User: The target is a DNA-binding response regulator from Streptomycetaceae.

Target sequence: MQSATLHRVPHEGAAAPPAPQPAVGLLAPEEQRLLLLLADGLPLDAIARRLCTSSRTLRRRIRVLCDRIGVRTPLQAAVWAARRGLI

Starting nanobody, numbered sequentially along the chain like the target: QVQLVESGGGLVQPGGSLRLSCAASGFTFSDYVMNWYRQVPGQGLEWVTSIRPSGRTNYADSVKGRFTVSRDNPKSTVSLQMNSLKPEDTGVYYCMAVNGGPGSPDHWGQGTQVTVSS

Co-folded model of the target and the binder:
Amino acid sequence: MQSATLHRVPHEGAAAPPAPQPAVGLLAPEEQRLLLLLADGLPLDAIARRLCTSSRTLRRRIRVLCDRIGVRTPLQAAVWAARRGLI
Amino acid sequence: QVQLVESGGGLVQPGGSLRLSCAASGFTFSDYVMNWYRQVPGQGLEWVTSIRPSGRTNYADSVKGRFTVSRDNPKSTVSLQMNSLKPEDTGVYYCMAVNGGPGSPDHWGQGTQVTVSS
Repeated sequence: MQSATLHRVPHEGAAAPPAPQPAVGLLAPEEQRLLLLLADGLPLDAIARRLCTSSRTLRRRIRVLCDRIGVRTPLQAAVWAARRGLI
Repeated sequence: QVQLVESGGGLVQPGGSLRLSCAASGFTFSDYVMNWYRQVPGQGLEWVTSIRPSGRTNYADSVKGRFTVSRDNPKSTVSLQMNSLKPEDTGVYYCMAVNGGPGSPDHWGQGTQVTVSS
């Protein structure tokens, strides 16, 4: 879940409002679902079946996601997303 | 103080080209993956492309073959060459730096407007 930025007290004493950089939208909905399934501990073949895709396509999508966020493993990608409240 | 400053946006006709640049300072540029995101009117934030310190690139399907990202680590810059532009490419383009390690914050630029219109 997005870190409840919505109703965490908005902006305590910040000097100027930051540039518009919403955390929402950093991950597409299908990427969020993928990372949630990884975080639940499902093996990649089971995730591919759940998402109605091939294991090869799934591995490629995971590699692209890991590349863009600067991690090396799917576990690290899930941790990255969880720390930001994206899952 | 960390800064990412985008430049090169503007108005261009469909089929035209633009080159965006992003100048980075205040962090170890060569440790970060650089991304371009865009905010399209009426839509949310959309990932466009990434380039790793090694130079490995990835592109969203919607821009493959038309856009090329590159980086110059000694100069701490990343560039986005946009060719064959379409009206649906209109939006605010943001440079964004990420290191997936623990405790590493994301860094965002202020954005540069790209408008593709006849």

Model: Every structure and binding effect discussed here is a computational prediction, not a measurement.

User: In the first round, does G103D help or hurt predicted binding?

Model: It helps. The binder's G103, in CDR3, has no steady contact with the target, whereas D103 forms a salt bridge with the target's R83, and the pose shifts. Pairing an acid with that arginine probably explains the gain. This variant becomes the running best.

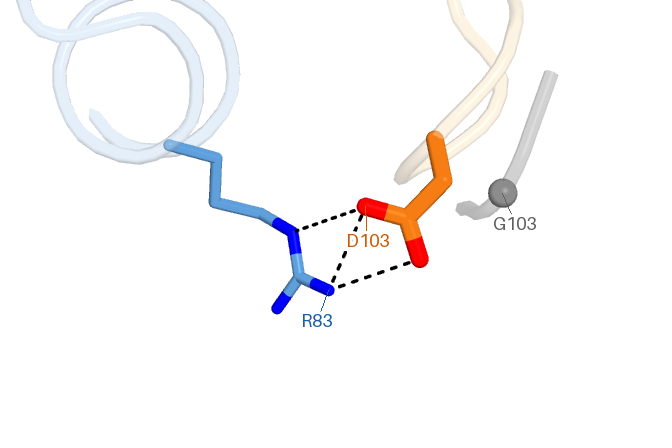
G103D and target R83, with the old side chain in gray, the new one in orange and target residues in blue. In every panel, a dashed line is a polar contact in that particular model; the description keeps to bonds found in a majority of the models.

User: Is the V33D variant worth pursuing for binding?

Model: No, it is predicted to bind far worse. The binder's V33, in CDR1, rests against the target's R68, and with aspartate the complex cannot be modelled reliably. An acid might seem a natural partner for arginine, but this spot may need nonpolar contact instead.

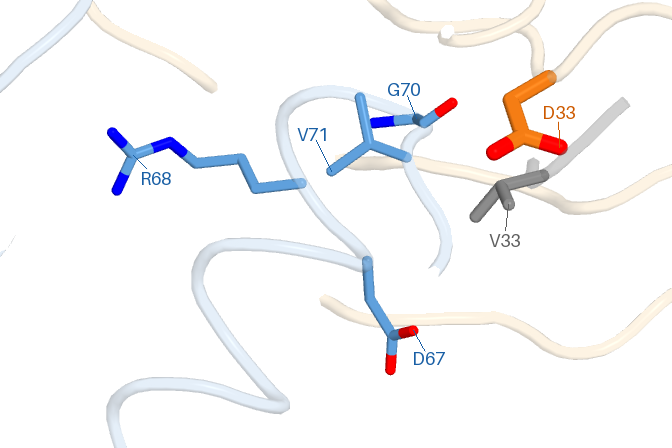
V33D with target D67, R68, G70 and V71.

User: How would you describe the impact of N99R on binding?

Model: Negligible, going by the prediction. Asparagine and arginine at this CDR3 position both only graze the target's I69, so the side chain seems to contribute little. The running best keeps N99.

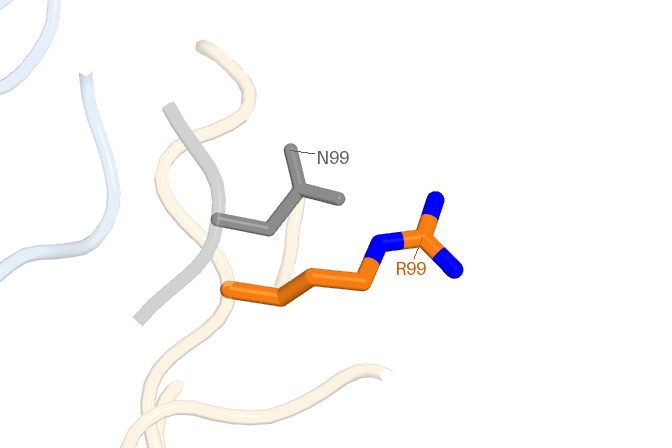
N99R, with no target residue near enough to draw.

User: Is the N35H variant worse at binding than the running best?

Model: Yes, far worse in the prediction. The binder's N35, in CDR1, hydrogen bonds to the backbone of the target's R68. Histidine yields no trustworthy pose, perhaps because its ring cannot reproduce the geometry of that bond.

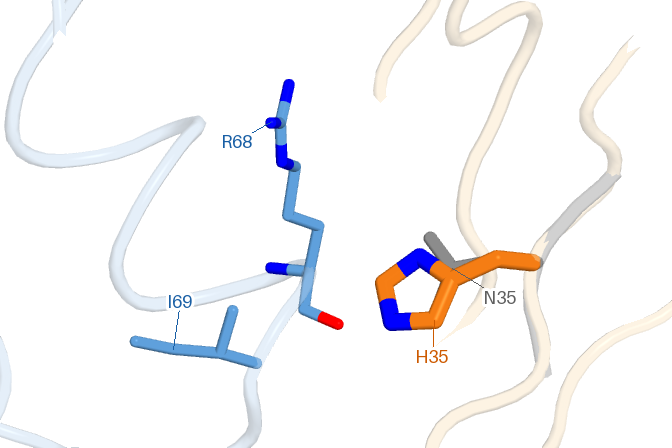
N35H laid onto the earlier design's pose, with target R68 and I69.

User: Is predicted binding preserved, improved or reduced following N35E?

Model: Greatly reduced, and the binder's placement is again uncertain. Glutamate is longer than asparagine, is charged and lacks the amide's hydrogen bond donor, so it is probably a poor partner for the backbone of the target's R68.

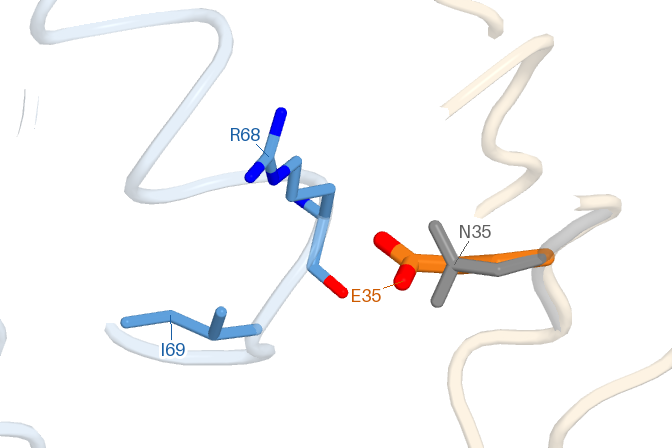
N35E laid onto the earlier design's pose, with target R68 and I69.

User: True or false: relative to the running best, S54D would favor binding.

Model: True, as modelled. Neither serine nor aspartate at this CDR2 position touches the target steadily, and the binder's R52 loses a hydrogen bond to the backbone of the target's D67, so the contacts don't explain the gain. Extra negative charge may suit this arginine-rich target, but that is speculation. The running best is now G103D/S54D.

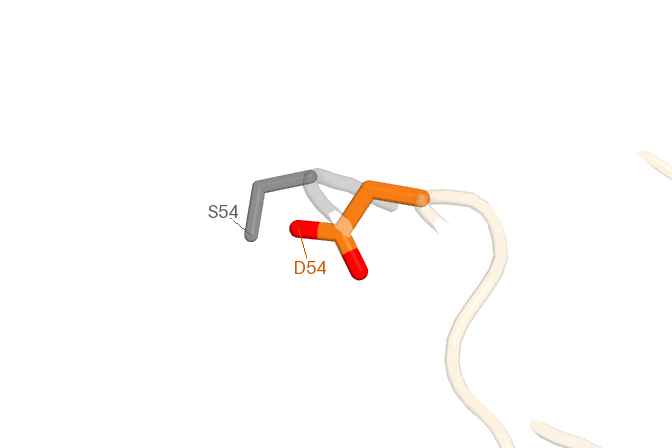
S54D, with no target residue close enough to show.

User: Does G100A help or hurt?

Model: It hurts predicted binding badly. The binder's G100, in CDR3, makes a backbone-to-backbone hydrogen bond with the target's I69. Alanine loses it and only brushes the target's I69, G70, V71 and W80, while the salt bridge from binder D103 to target R83 also goes. Even a methyl group seems too much for this close approach.

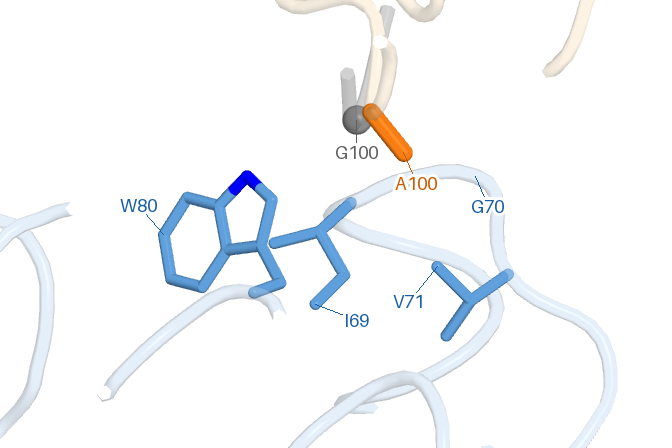
G100A with target I69, G70, V71 and W80, the old binder laid onto the new pose.

User: Is N58I worth pursuing?

Model: No, its computed binding is worse. The binder's N58, in CDR2, lies against the target's V64 and hydrogen bonds to D67. Isoleucine touches both but cannot make that bond, which is the likely cost. The binder's W47 also loses contact with V64, and moving binder R56 away from the like-charged target R63 does not make up for it.

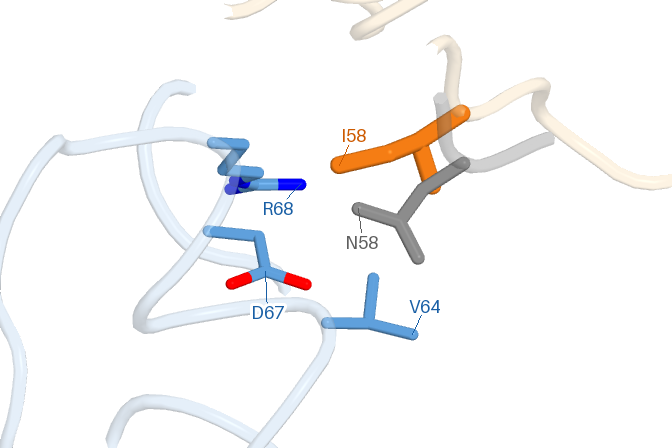
N58I with target V64, D67 and R68.

User: How would you describe the impact of N35A?

Model: Most likely strongly negative, with no dependable pose predicted. Alanine is small and uncharged, so bulk or charge alone cannot explain the results at this position. All three replacements remove the amide that bonds to the backbone of the target's R68, which suggests that the amide itself matters.

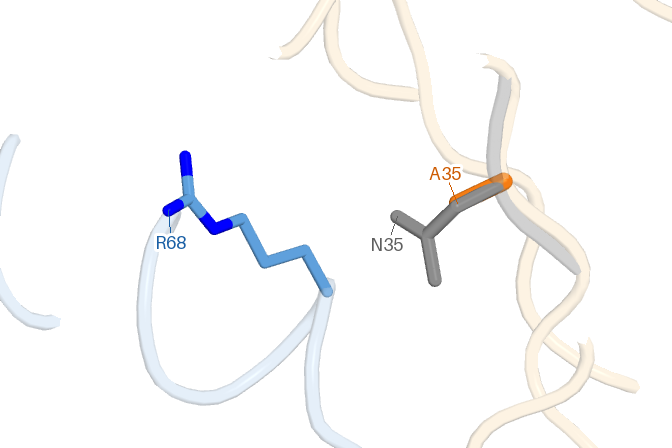
N35A laid onto the earlier design's pose, with target R68.

User: Is the R52Q variant worse at binding than the running best?

Model: Yes, it is predicted to be worse. The binder's R52, in CDR2, lies against the target's D67 and forms a salt bridge with it. Glutamine stays in contact and hydrogen bonds to the D67 backbone, and binder P102 gains contact with target R83. These neutral interactions apparently cannot replace the charge pair.

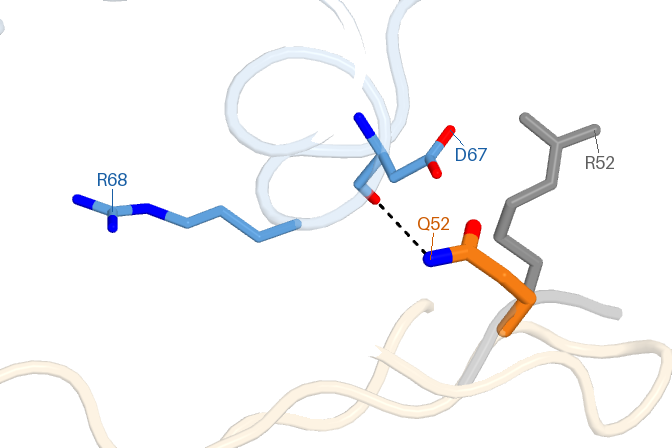
R52Q with target D67 and R68.

User: Is binding preserved, improved or reduced following G100R?

Model: Sharply reduced, according to the prediction. The backbone hydrogen bond to the target's I69 disappears, the pose shifts, and the new arginine ends up near the target's R72, a like charge. Repulsion may add to the damage, but alanine loses the same bond, so the shared problem is probably having any side chain here.

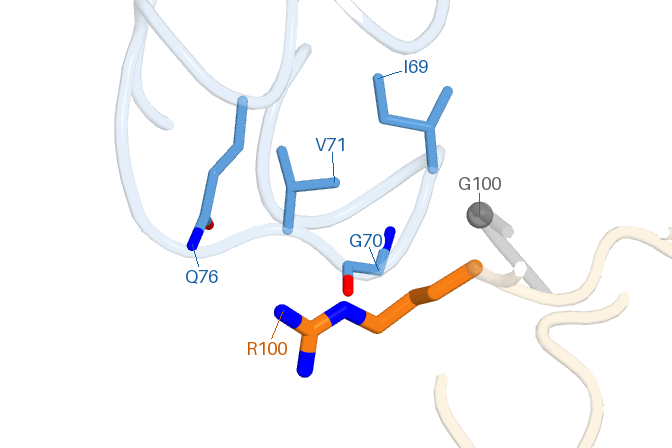
G100R with target I69, G70, V71 and Q76, the old binder laid onto the new pose.

User: True or false: relative to the running best, S50Y would favor binding.

Model: False; it is expected to disfavor binding. The binder's S50, in CDR2, sits against the target's R68. Tyrosine keeps that contact and also touches and hydrogen bonds to the target's D67, while binder R52 regains its bond to the D67 backbone. However, the binder's W47 and N58 both lose the target's V64, and binder R56 moves away from target R63. The large ring seems to gain its contacts at its neighbors' expense.

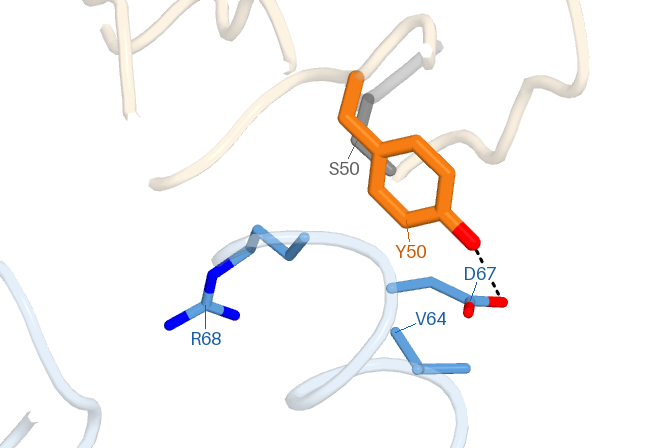
S50Y with target V64, D67 and R68.

User: Does N58G help or hurt?

Model: It hurts, as computed. Glycine gives up both the contact with the target's V64 and the hydrogen bond to D67, and a new bond from the backbone of binder P102 to target R83 does not compensate. As with isoleucine, the missing bond to D67 is a plausible cause.

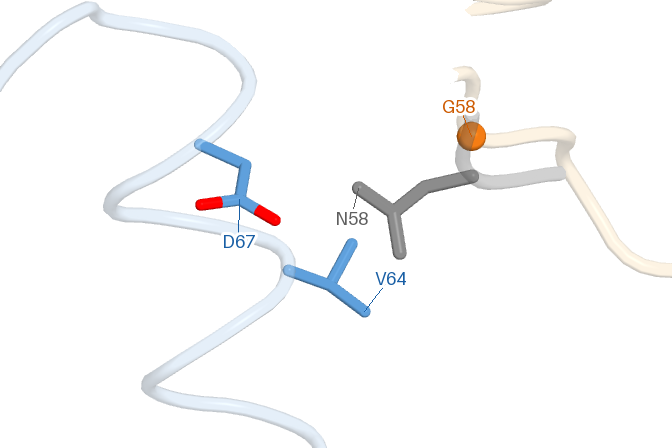
N58G with target V64 and D67.

User: Is the S104G variant worth pursuing for binding?

Model: Yes, it is predicted to bind better. The backbone of the binder's S104, in CDR3, hydrogen bonds to the target's R84. Glycine only skims R84, but the backbone of binder G101 now bonds to it. The added flexibility may let the loop settle more comfortably around that arginine. The running best becomes G103D/S54D/S104G.

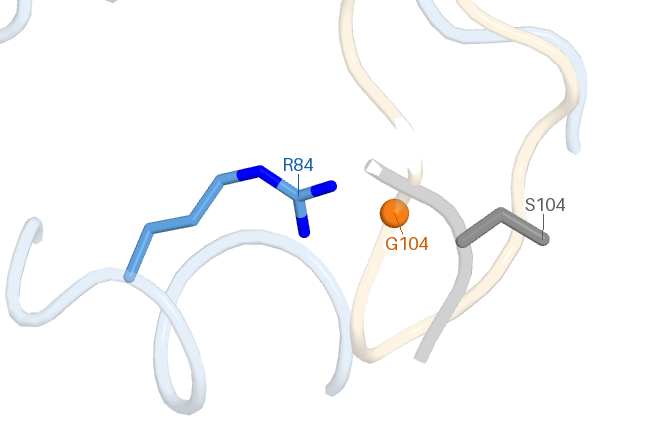
S104G with target R84, the old binder laid onto the new pose.

User: How would you describe the impact of D103F?

Model: Very negative, in the prediction. Phenylalanine trades the salt bridge with the target's R83 for packing against V79 and R83, and binder P102 gains contact with the target's Q76, V79 and W80. Yet backbone-mediated hydrogen bonds vanish between binder Y37 and target L26, binder G100 and target I69, and binder G101 and target R84. Extra packing appears a poor exchange for these polar links.

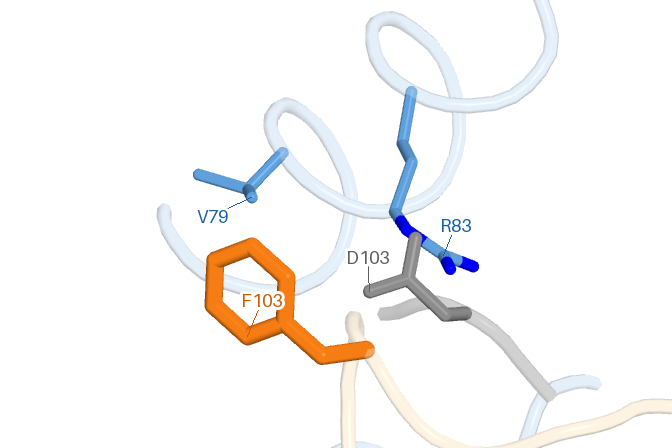
D103F with target V79 and R83.

User: Is the D106E variant worse at binding than the running best?

Model: Yes, its modelled binding is much worse. The binder's D106, in CDR3, forms a salt bridge with the target's R84. Glutamate keeps it and adds a hydrogen bond to the target's W80, but the pose shifts. The binder's N35, G101 and P102 gain contacts with the target's R68, G70 and Q76, respectively. Meanwhile binder V33 loses target R68, and binder Y37 and G100 lose their bonds to the backbone of target L26 and I69. One extra methylene seems enough to push the interface out of register.

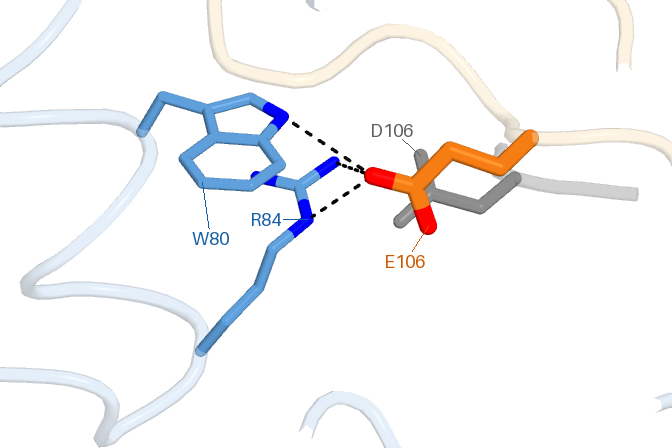
D106E with target W80 and R84.

User: Is binding preserved, improved or reduced following P102F?

Model: Preserved, as far as the prediction goes. The backbone at this CDR3 position hydrogen bonds to the target's R84 with either residue. Phenylalanine also nestles against the target's Q76, V79 and W80, but the contacts don't show why that brings no gain. The running best keeps P102.

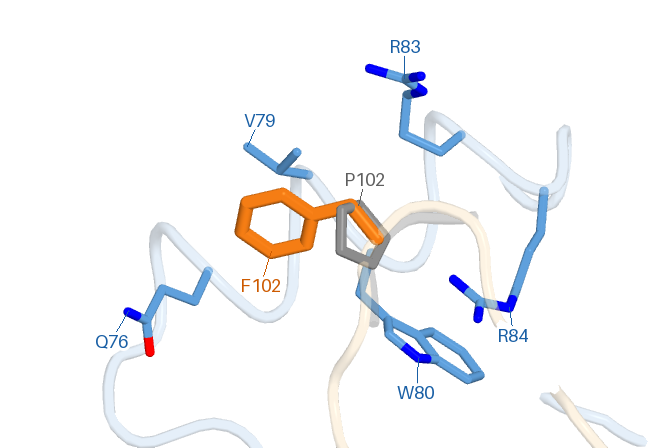
P102F with target Q76, V79, W80, R83 and R84.

User: True or false: with S104G now in the running best, S50Y would favor binding.

Model: False; it is predicted to disfavor binding strongly. Where serine touches the target's R68, tyrosine touches D67 too, this time without a hydrogen bond. Binder R52 regains its bond to the D67 backbone, but binder N58 loses its bond to D67, and binder W47 again loses the target's V64. Both attempts suggest that the ring crowds this patch.

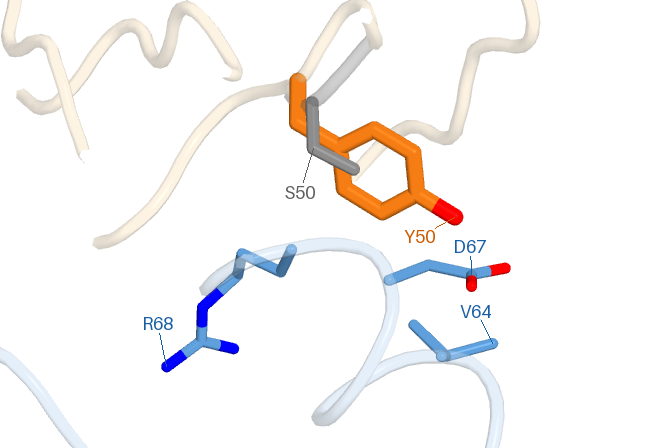
S50Y with target V64, D67 and R68.

User: Does N58D help or hurt?

Model: It hurts predicted binding severely. Aspartate keeps the contact with the target's V64 but replaces the hydrogen bond to D67 with a like charge beside it, and binder R52 regaining the D67 backbone is no rescue. Every swap at this position loses that hydrogen bond, and repulsion probably explains why this one costs most.

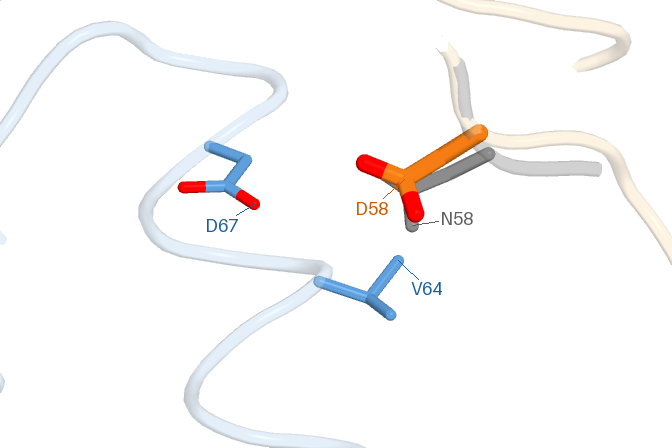
N58D with target V64 and D67.

User: Which design is best overall?

Model: G103D/S54D/S104G, which has a confidently modelled interface and is predicted to bind far better than the starting nanobody.

Its sequence: QVQLVESGGGLVQPGGSLRLSCAASGFTFSDYVMNWYRQVPGQGLEWVTSIRPDGRTNYADSVKGRFTVSRDNPKSTVSLQMNSLKPEDTGVYYCMAVNGGPDGPDHWGQGTQVTVSS

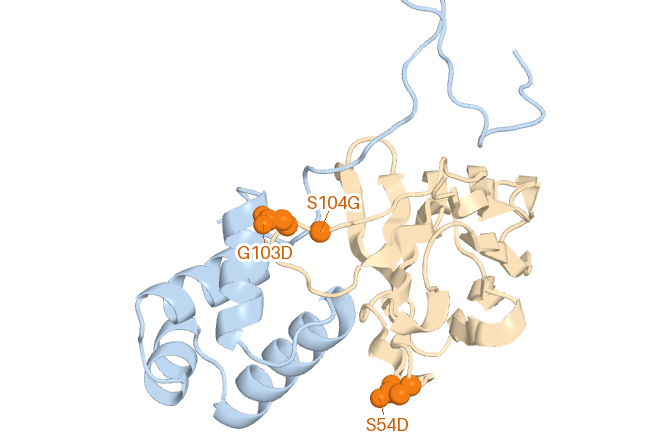
The whole final complex, with the target in pale blue, the binder in pale orange and the side chains that differ from the start as orange spheres.

User: What does this target want from a binder?

Model: Around the target's helical V64, D67 and R68, the predictions favor a nonpolar V33, a small S50, neutral amides at N35 and N58, and a positive R52 to pair with D67. The binder's R56 also pairs with D67, and framework residues W47, Y37 and W108 cover the target's V64, R68 and L26, though none of these is swapped.

In CDR3, they favor glycine at 100 for the backbone bond to the target's I69, aspartates at 103 and 106 for the target's R83 and R84, and a flexible glycine at 104. Binder positions 99 and 102 tolerate the larger residues tried, and aspartate at 54 is favored without a steady contact.

They disfavor acids at binder positions 33, 35 and 58, side chains at 100, bulk at 50, a longer acid at 106, and giving up a salt bridge or hydrogen bond for extra packing.